Client: Which surface of the target does the binder cover?

Consultant: A helix, neighbouring strands and loops of a DUF1398 family protein from a Deltaproteobacteria bacterium. All structures and binding outcomes here are computed predictions, not measurements.

Client: The target sequence is: MSPEVYAAIHDCAVESSLGKLHFGEVLRRLSAAGVESYHADYRDGHTRYYLPNGDTTAVLLGHEHPPIAEALDADALQEAIRGSQRGDVRYPEFIVRSCAAGCVGYVVWIAGRHVTYFGRRGEQHVERFPASL

The starting binder, a 70-residue minibinder, is: MLTRSDRRFLETAQRQLDYAERNGGDREVLALILRAARSAKRRGRLTPAGARELARQIRRFLRRRARARR

The predicted pose of the binder on its target:
């Protein structure tokens, strides 16, 4: 992984964790760096980024995750996701709300233009990127 | 003795400190690291030895930042 790509991913992740970026900005930066997908694992406390050539890197999430609800509340999760897509909900708030909705993590499929969110029991909620992204 | 989990935490924490040296935001970045450390300790992913090493890592960072302000 080139030093430039490595720095772009890590800087983007830190700025997102600080609440400085909304989702669209994160996507643009990671796409420009060549990231095809990334997996945020709340209990592991890291996000792993994947490039098409098989290179990966992991970044500390930088947030204490609050207790994760037992059951996935798809309506509450969708509300938080839509807020994030609109730029109304920054990542620190999104973590809190998604945990309260029972989310343990997600995979952002940049090339596939959707996110898959997971609950404790393997429940899945798929949310496509809005056309404006 | 540092565990593998400790080393992973410390390595990624260092990258966040490096970001602060390039871009500022020292207080906010440190708060981020310390919140993550509290969570990692609670979950058994950061041992007391790892936490002591993190404290040393942060002290080195703060000394470098104090010199840079001159």
């Amino acid at each position: 992984m080139s030093p430039e790509v490595y720095a772009a991913i890590h800087d983007c992740a830190v700025e997102s964790s600080l609440g400085k970026l909304h989702f669209g900005e994160v996507l643009r930066r990671l796409s420009a760096a060549g990231v095809e997908s990334y997996h945020a694992d709340y209990r592991d406390g890291h996000t792993r980024y994947y490039l098409p050539n098989g290179d990966t890197t992991a970044v500390l999430l930088g947030h204490e995750h609050p207790p994760i609800a037992e059951a996935l509340d798809a309506d509450a999760l969708q509300e938080a996701i839509r807020g994030s897509q609109r730029g109304d909900v920054r990542y620190p708030e999104f973590i809190v709300r998604s945990c309260a909705a029972g989310c343990v993590g997600y995979v952002v499929w940049i090339a596939g233009r959707h996110v898959t969110y997971f609950g404790r029991r393997g429940e899945q909620h798929v949310e496509r990127f809005p056309a404006s992204l | 003795m540092l565990t593998r989990s400790d080393r992973r935490f410390l390595e990624t924490a260092q990258r966040q400190l490096d970001y602060a040296e390039r871009n500022g935001g020292d207080r906010e970045v440190l708060a981020l690291i310390l919140r993550a450390a509290r969570s990692a300790k609670r979950r058994g992913r950061l041992t007391p030895a790892g936490a002591r090493e993190l404290a040393r890592q942060i002290r080195r960072f703060l000394r470098r930042r104090a010199r840079a302000r001159r």

The first round puts phenylalanine in place of Arg15, which touches the target's Tyr6 and His10, and asparagine in place of Gly25, which lacks steady contact. Is binding preserved, improved or reduced?

Consultant: Greatly improved, by prediction, so both edits carry forward. Phe15 keeps those neighbours but loses a hydrogen bond to Tyr6, while Asn25 hydrogen-bonds to the target's Lys20. Either could be responsible.

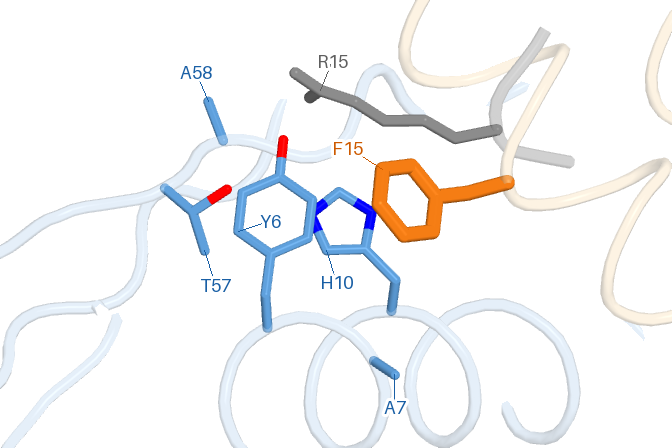
Phenylalanine (new, orange) in place of Arg15 (old, gray), near the target's Tyr6 and His10 (blue). Each close-up shows one of several predicted models, with close polar atoms joined by dashes; the discussion ignores those that don't recur across predictions.

Client: Leu32 meets the target's Ser17 and Gly62, and Arg45 binds its Asp44. Do phenylalanine in place of Leu32 and lysine in place of Arg45 gain affinity?

Consultant: No, predicted affinity falls sharply. Phe32 adds the target's Leu61; Lys45 keeps the salt bridge but loses a backbone hydrogen bond. Ring bulk or that lost bond may be the cost.

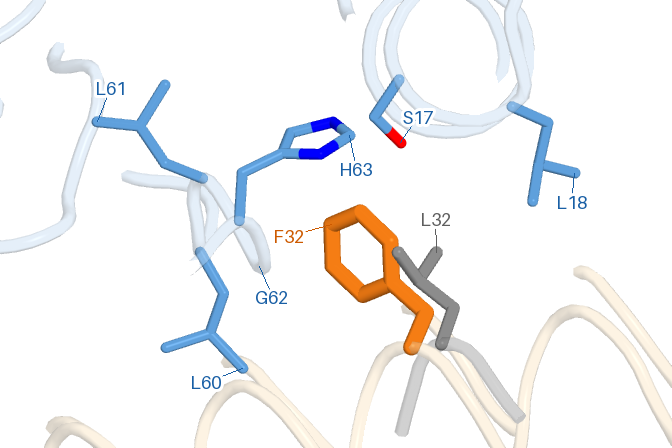
Phenylalanine in place of Leu32, near the target's Ser17, Leu61 and Gly62.

Client: Does leucine in place of Phe15, beside the target's Tyr6 and His10, strengthen binding together with phenylalanine in place of Glu28, which grazes its Leu18?

Consultant: No, modelled binding weakens greatly. Phe28 rests against Ser17 and Leu18, but Leu15 loses Tyr6 and the binder's Asn25 releases Lys20. The edits' effects cannot be separated.

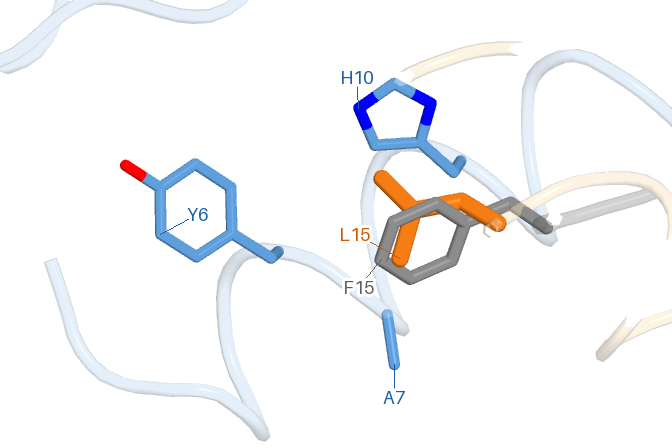
Leucine in place of Phe15, near the target's Tyr6 and His10.

Client: Glu11 brushes the target's Tyr6, and Tyr19 contacts its Asp11, Val14 and Glu15. Could arginine in place of Glu11 and glutamate in place of Tyr19 tighten the hold?

Consultant: Yes, the predicted hold is much tighter, making this the running best. The binder shifts: Glu19 meets the target's Tyr6 and His10 and hydrogen-bonds to its Ala7 backbone. The binder's Thr12 gains a hydrogen bond to the target's His46, and its Arg8 a salt bridge to Asp44. Arg11 has no steady partner, so the new seating probably matters most.

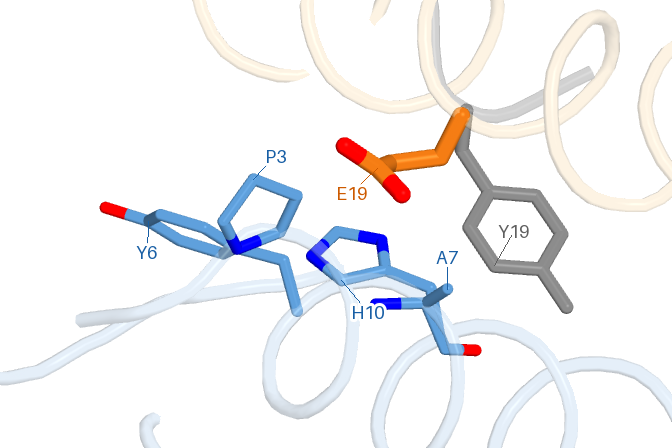
Glutamate in place of Tyr19, near the target's Tyr6, Ala7 and His10, with the old binder laid onto the new pose.

Client: Thr12 now touches the target's His46, Val59 and Leu60. How does binding fare with leucine in place of Thr12?

Consultant: It is greatly reduced in the prediction. Leu12 meets Ala58 and Leu60 but loses His46 and Val59. The site seems to suit a small side chain with a hydrogen-bonding hydroxyl.

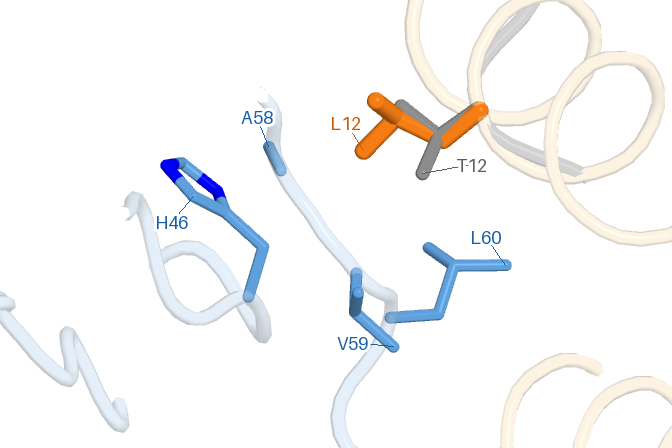
Leucine in place of Thr12, near the target's His46, Ala58, Val59 and Leu60.

Client: Is leucine in place of Glu28, which lies against the target's Leu18, a gain-of-affinity edit?

Consultant: No, computed affinity drops steeply. The binder moves, taking Leu28 to the target's Tyr6 and Ala7 and breaking Glu19's backbone bond. A greasy residue here may favor a competing placement.

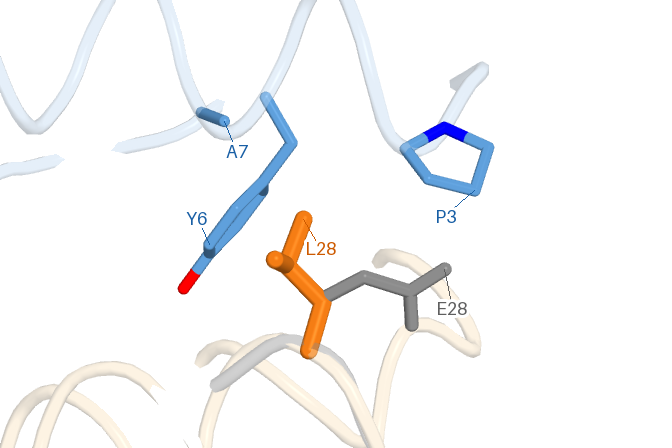
Leucine in place of Glu28, near the target's Tyr6 and Ala7, with the old binder laid onto the new pose.

Client: Does tyrosine in place of Glu19, partner to the target's Ala7, beat the running best alongside glycine in place of Asn25, which skims its Asp11 and Val14?

Consultant: No, predicted binding weakens markedly. Gly25 has no steady contact, Tyr19 returns to the target's Asp11, Val14 and Glu15, and the bonds from the binder's Arg8 and Thr12 disappear. Arg11 remains, so it evidently cannot maintain the newer pose alone.

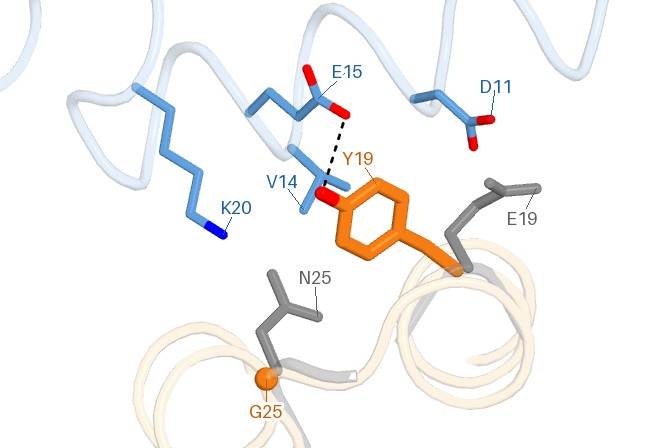
Tyrosine in place of Glu19 and glycine in place of Asn25, near the target's Asp11, Val14 and Glu15, with the old binder laid onto the new pose.

Client: Could histidine in place of that same Glu19 tighten the hold, with glutamine in place of Ala36, which touches the target's Leu60?

Consultant: No, the modelled hold is far looser. Gln36 hydrogen-bonds to Leu60's backbone, but His19 moves to the target's Asp11, Val14 and Glu15, and Arg8 and Thr12 again lose their bonds. Both rings tried at position 19 accompany this pose, suggesting glutamate selects the other.

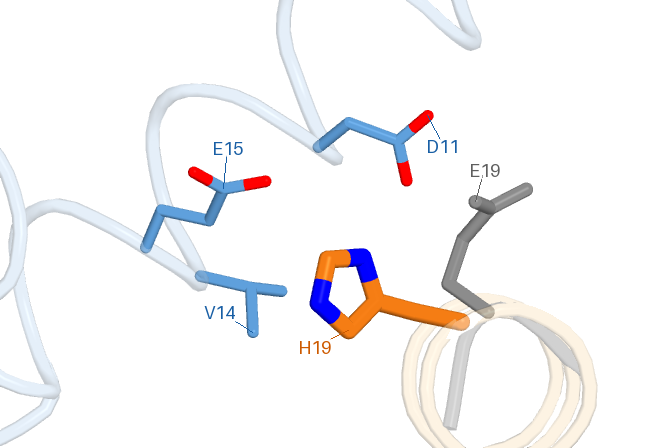
Histidine in place of Glu19, near the target's Asp11, Val14 and Glu15, with the old binder laid onto the new pose.

Client: Asn25 skirts the target's Asp11, and Arg38 its Glu64. What follows from aspartate in place of Asn25 and valine in place of Arg38?

Consultant: Predicted binding is reduced. Val38 touches Glu64 without complementing its charge, and Asp25 sits near the equally negative Asp11. Repulsion may contribute.

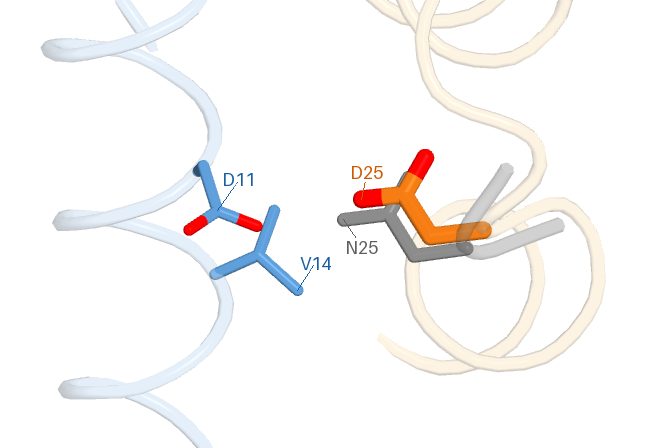
Aspartate in place of Asn25, near the target's Asp11 and Val14.

Client: Do lysine in place of Ala13 and valine in place of Ile33, both at the fringe of the target's Leu60, raise affinity?

Consultant: No, predicted affinity falls heavily, and no reliable placement emerges. Disturbed packing between the binder's helices is possible, but contacts cannot settle it.

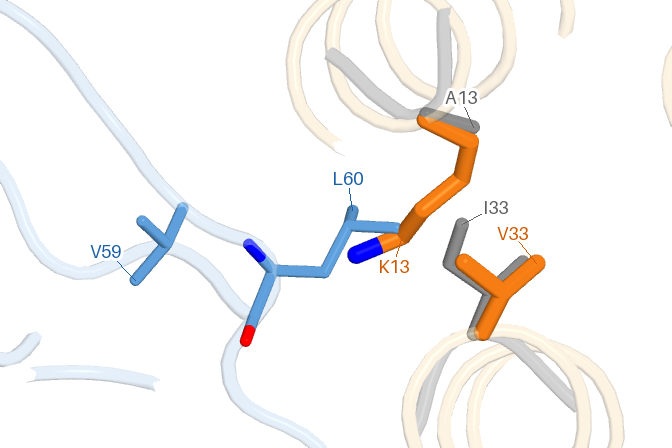
Lysine in place of Ala13 and valine in place of Ile33, laid onto the earlier pose near the target's Val59 and Leu60.

Client: Gln16 touches the target's Val59 and hydrogen-bonds to its Leu60 backbone; Leu32 covers its Val14, Ser17 and Leu18. Do glutamate in place of Gln16 and lysine in place of Leu32 strengthen binding?

Consultant: No, computed binding is far weaker and the pose uncertain. Both edits bring charge against largely nonpolar surface, which is probably costly.

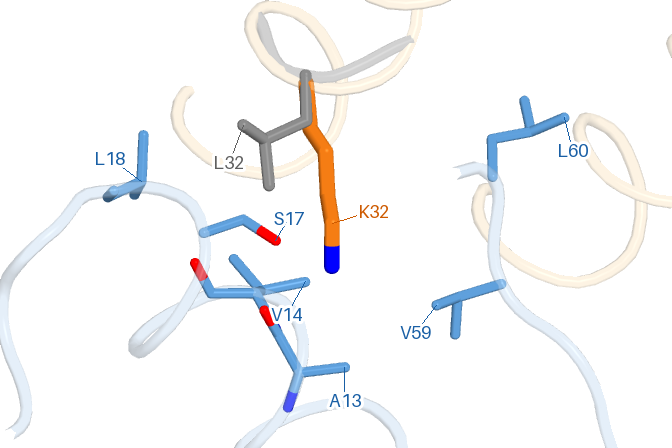
Lysine in place of Leu32, laid onto the earlier pose near the target's Val14, Ser17 and Leu18.

Client: Could valine in place of Phe15, which now lacks a steady partner, tighten the hold?

Consultant: Yes, the predicted hold is tighter, and this becomes the running best. Val15 only brushes the target's His10 and Thr57, while the binder's Thr12 gains contact with Ala58. In this pose, removing an idle ring may let the helix settle.

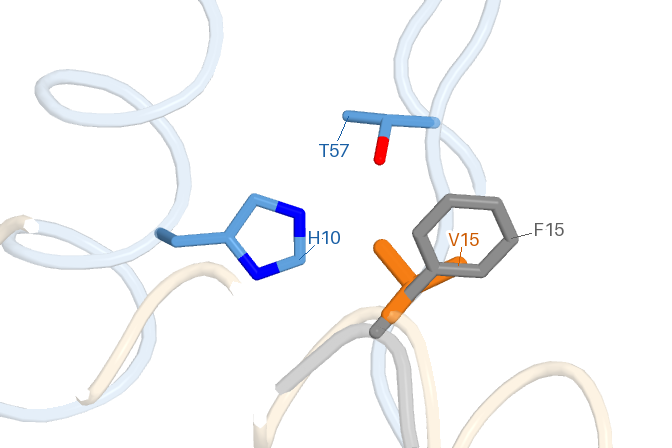
Valine in place of Phe15, near the target's His10 and Thr57.

Client: Thr12 touches the target's His46 and Ala58 through Leu60. Does histidine in place of Thr12 preserve, improve or reduce binding?

Consultant: Modelled binding is greatly reduced, with no dependable pose. Taken with leucine's result, this suggests little room for larger residues, polar or not.

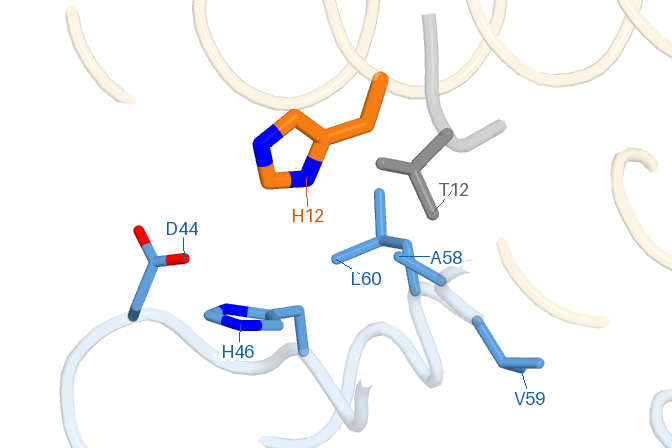
Histidine in place of Thr12, near the target's His46, Ala58, Val59 and Leu60.

Client: Is serine in place of Asn23, which hydrogen-bonds to the target's Ala7 backbone, a gain in affinity?

Consultant: No, predicted affinity declines. Ser23 bonds to the target's Asp11 instead, and the binder's Glu19 also loses its Ala7 bond. Asparagine's reach may support both links.

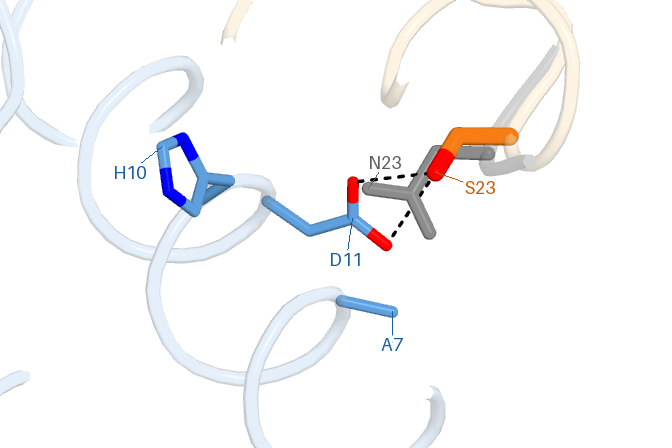
Serine in place of Asn23, near the target's Ala7 and Asp11.

Client: Does leucine in place of Arg45, salt-bridged to the target's Asp44, bind more strongly?

Consultant: No, predicted binding roughly matches the running best, which stays. Leu45 just grazes the target's Arg43 and Asp44, while the binder's Arg43 gains a bond to the target's Tyr42 backbone. The salt bridge seems dispensable.

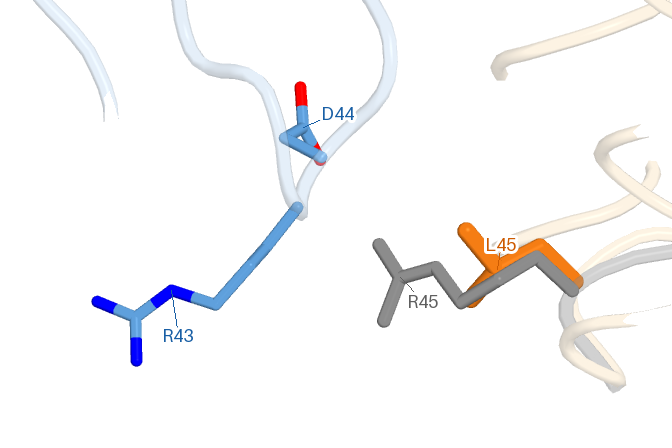
Leucine in place of Arg45, near the target's Arg43 and Asp44.

Client: Leu32 covers the target's Val14, Ser17 and Leu18, and Arg35 meets its His63. Could tyrosine in place of Leu32 and glutamate in place of Arg35 tighten the hold?

Consultant: No, the expected hold is looser. Tyr32 hydrogen-bonds to the target's Leu60 backbone and Glu35 to His63, but Val14 and Leu18 lose their partner. The new bonds may not repay that nonpolar contact.

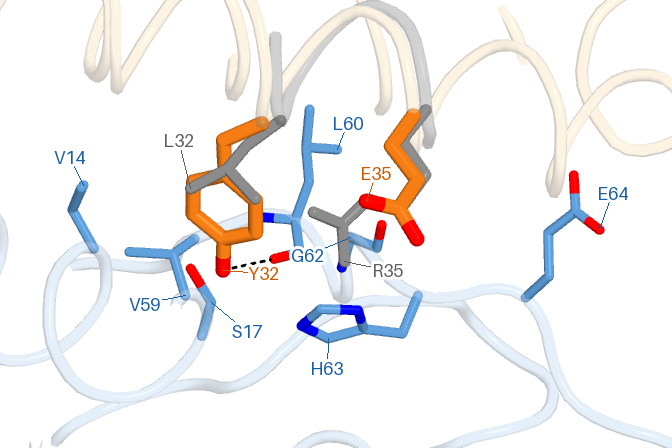
Tyrosine in place of Leu32 and glutamate in place of Arg35, near the target's Val14, Leu60 and His63.

Client: How does binding respond to phenylalanine in place of Arg35, again beside the target's His63?

Consultant: It is sharply reduced in the model. Phe35 touches Gly62 and His63, but the binder's Asn23, Leu32 and Ser39 each lose a contact. The rigid ring may unsettle the fit.

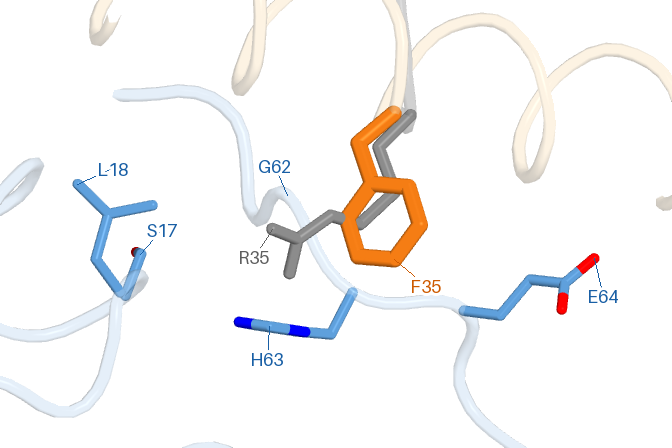
Phenylalanine in place of Arg35, near the target's Gly62 and His63.

Client: The binder's Arg43 hydrogen-bonds to the backbone of the target's Arg43, and Arg45 pairs with the target's Asp44. Do proline in place of Arg43 and asparagine in place of Arg45 gain affinity?

Consultant: No, predicted affinity plunges and the placement is unresolved. Since position 45 tolerates leucine, helix-disrupting proline is the likelier cause, though it is not tested alone.

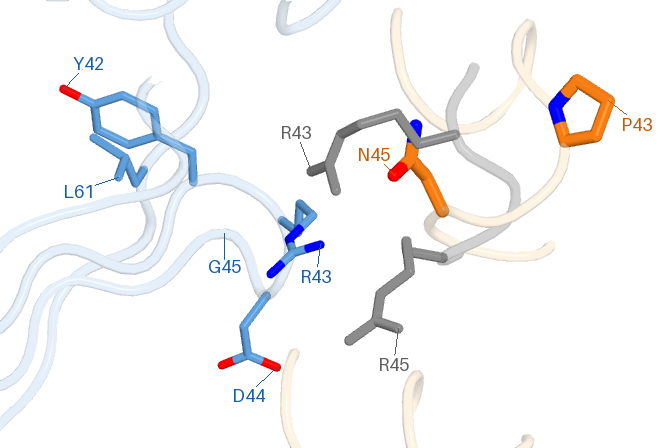
Proline in place of Arg43 and asparagine in place of Arg45, laid onto the earlier pose near the target's Arg43 and Asp44.

Client: Does arginine in place of Glu28, against the target's Leu18, strengthen binding?

Consultant: No, computed binding weakens drastically, without a trustworthy pose. Glutamate's negative charge may matter, perhaps because the target's Lys20 is nearby, but the contacts do not establish that.

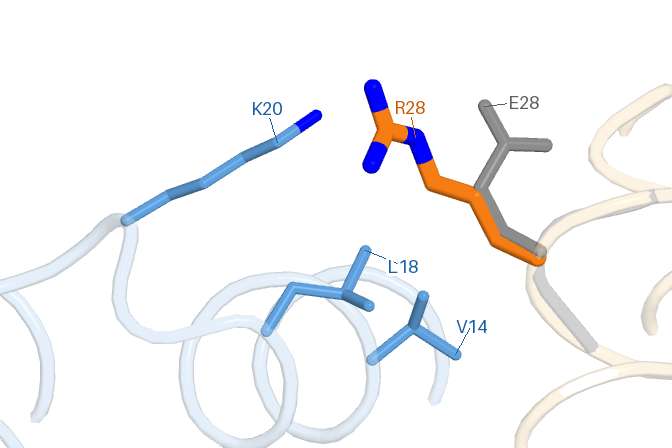
Arginine in place of Glu28, laid onto the earlier pose near the target's Leu18 and Lys20.

Client: Which design is best overall?

Consultant: The one carrying Arg11, Val15, Glu19 and Asn25, predicted to bind far better than the start, with a confidently modelled interface: MLTRSDRRFLRTAQVQLDEAERNGNDREVLALILRAARSAKRRGRLTPAGARELARQIRRFLRRRARARR

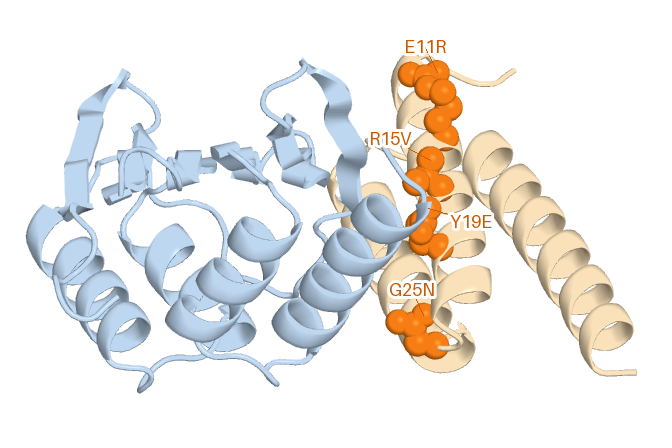
The final complex, with the target pale blue, the binder pale orange and side chains differing from the start as orange spheres.

Client: What does this target want from a binder?

Consultant: On the binder's first helix, the predictions favor small, hydroxyl-bearing Thr12 against the target's His46 and Ala58 through Leu60, a compact residue at 15, and Glu19 and Asn23 bonding to the target's Ala7 backbone. On the second, they favor Glu28 beside the target's Leu18, nonpolar Leu32 over its Val14 and Leu18, and flexible Arg35 against its His63. Position 45 tolerates losing its charge.

They disfavor bulk at binder position 12, leucine or arginine at 28, and phenylalanine at 35. From paired edits, less certainly, they also disfavor rings at 19 or 32, charge at 16 or 32, an acid at 25 and proline at 43.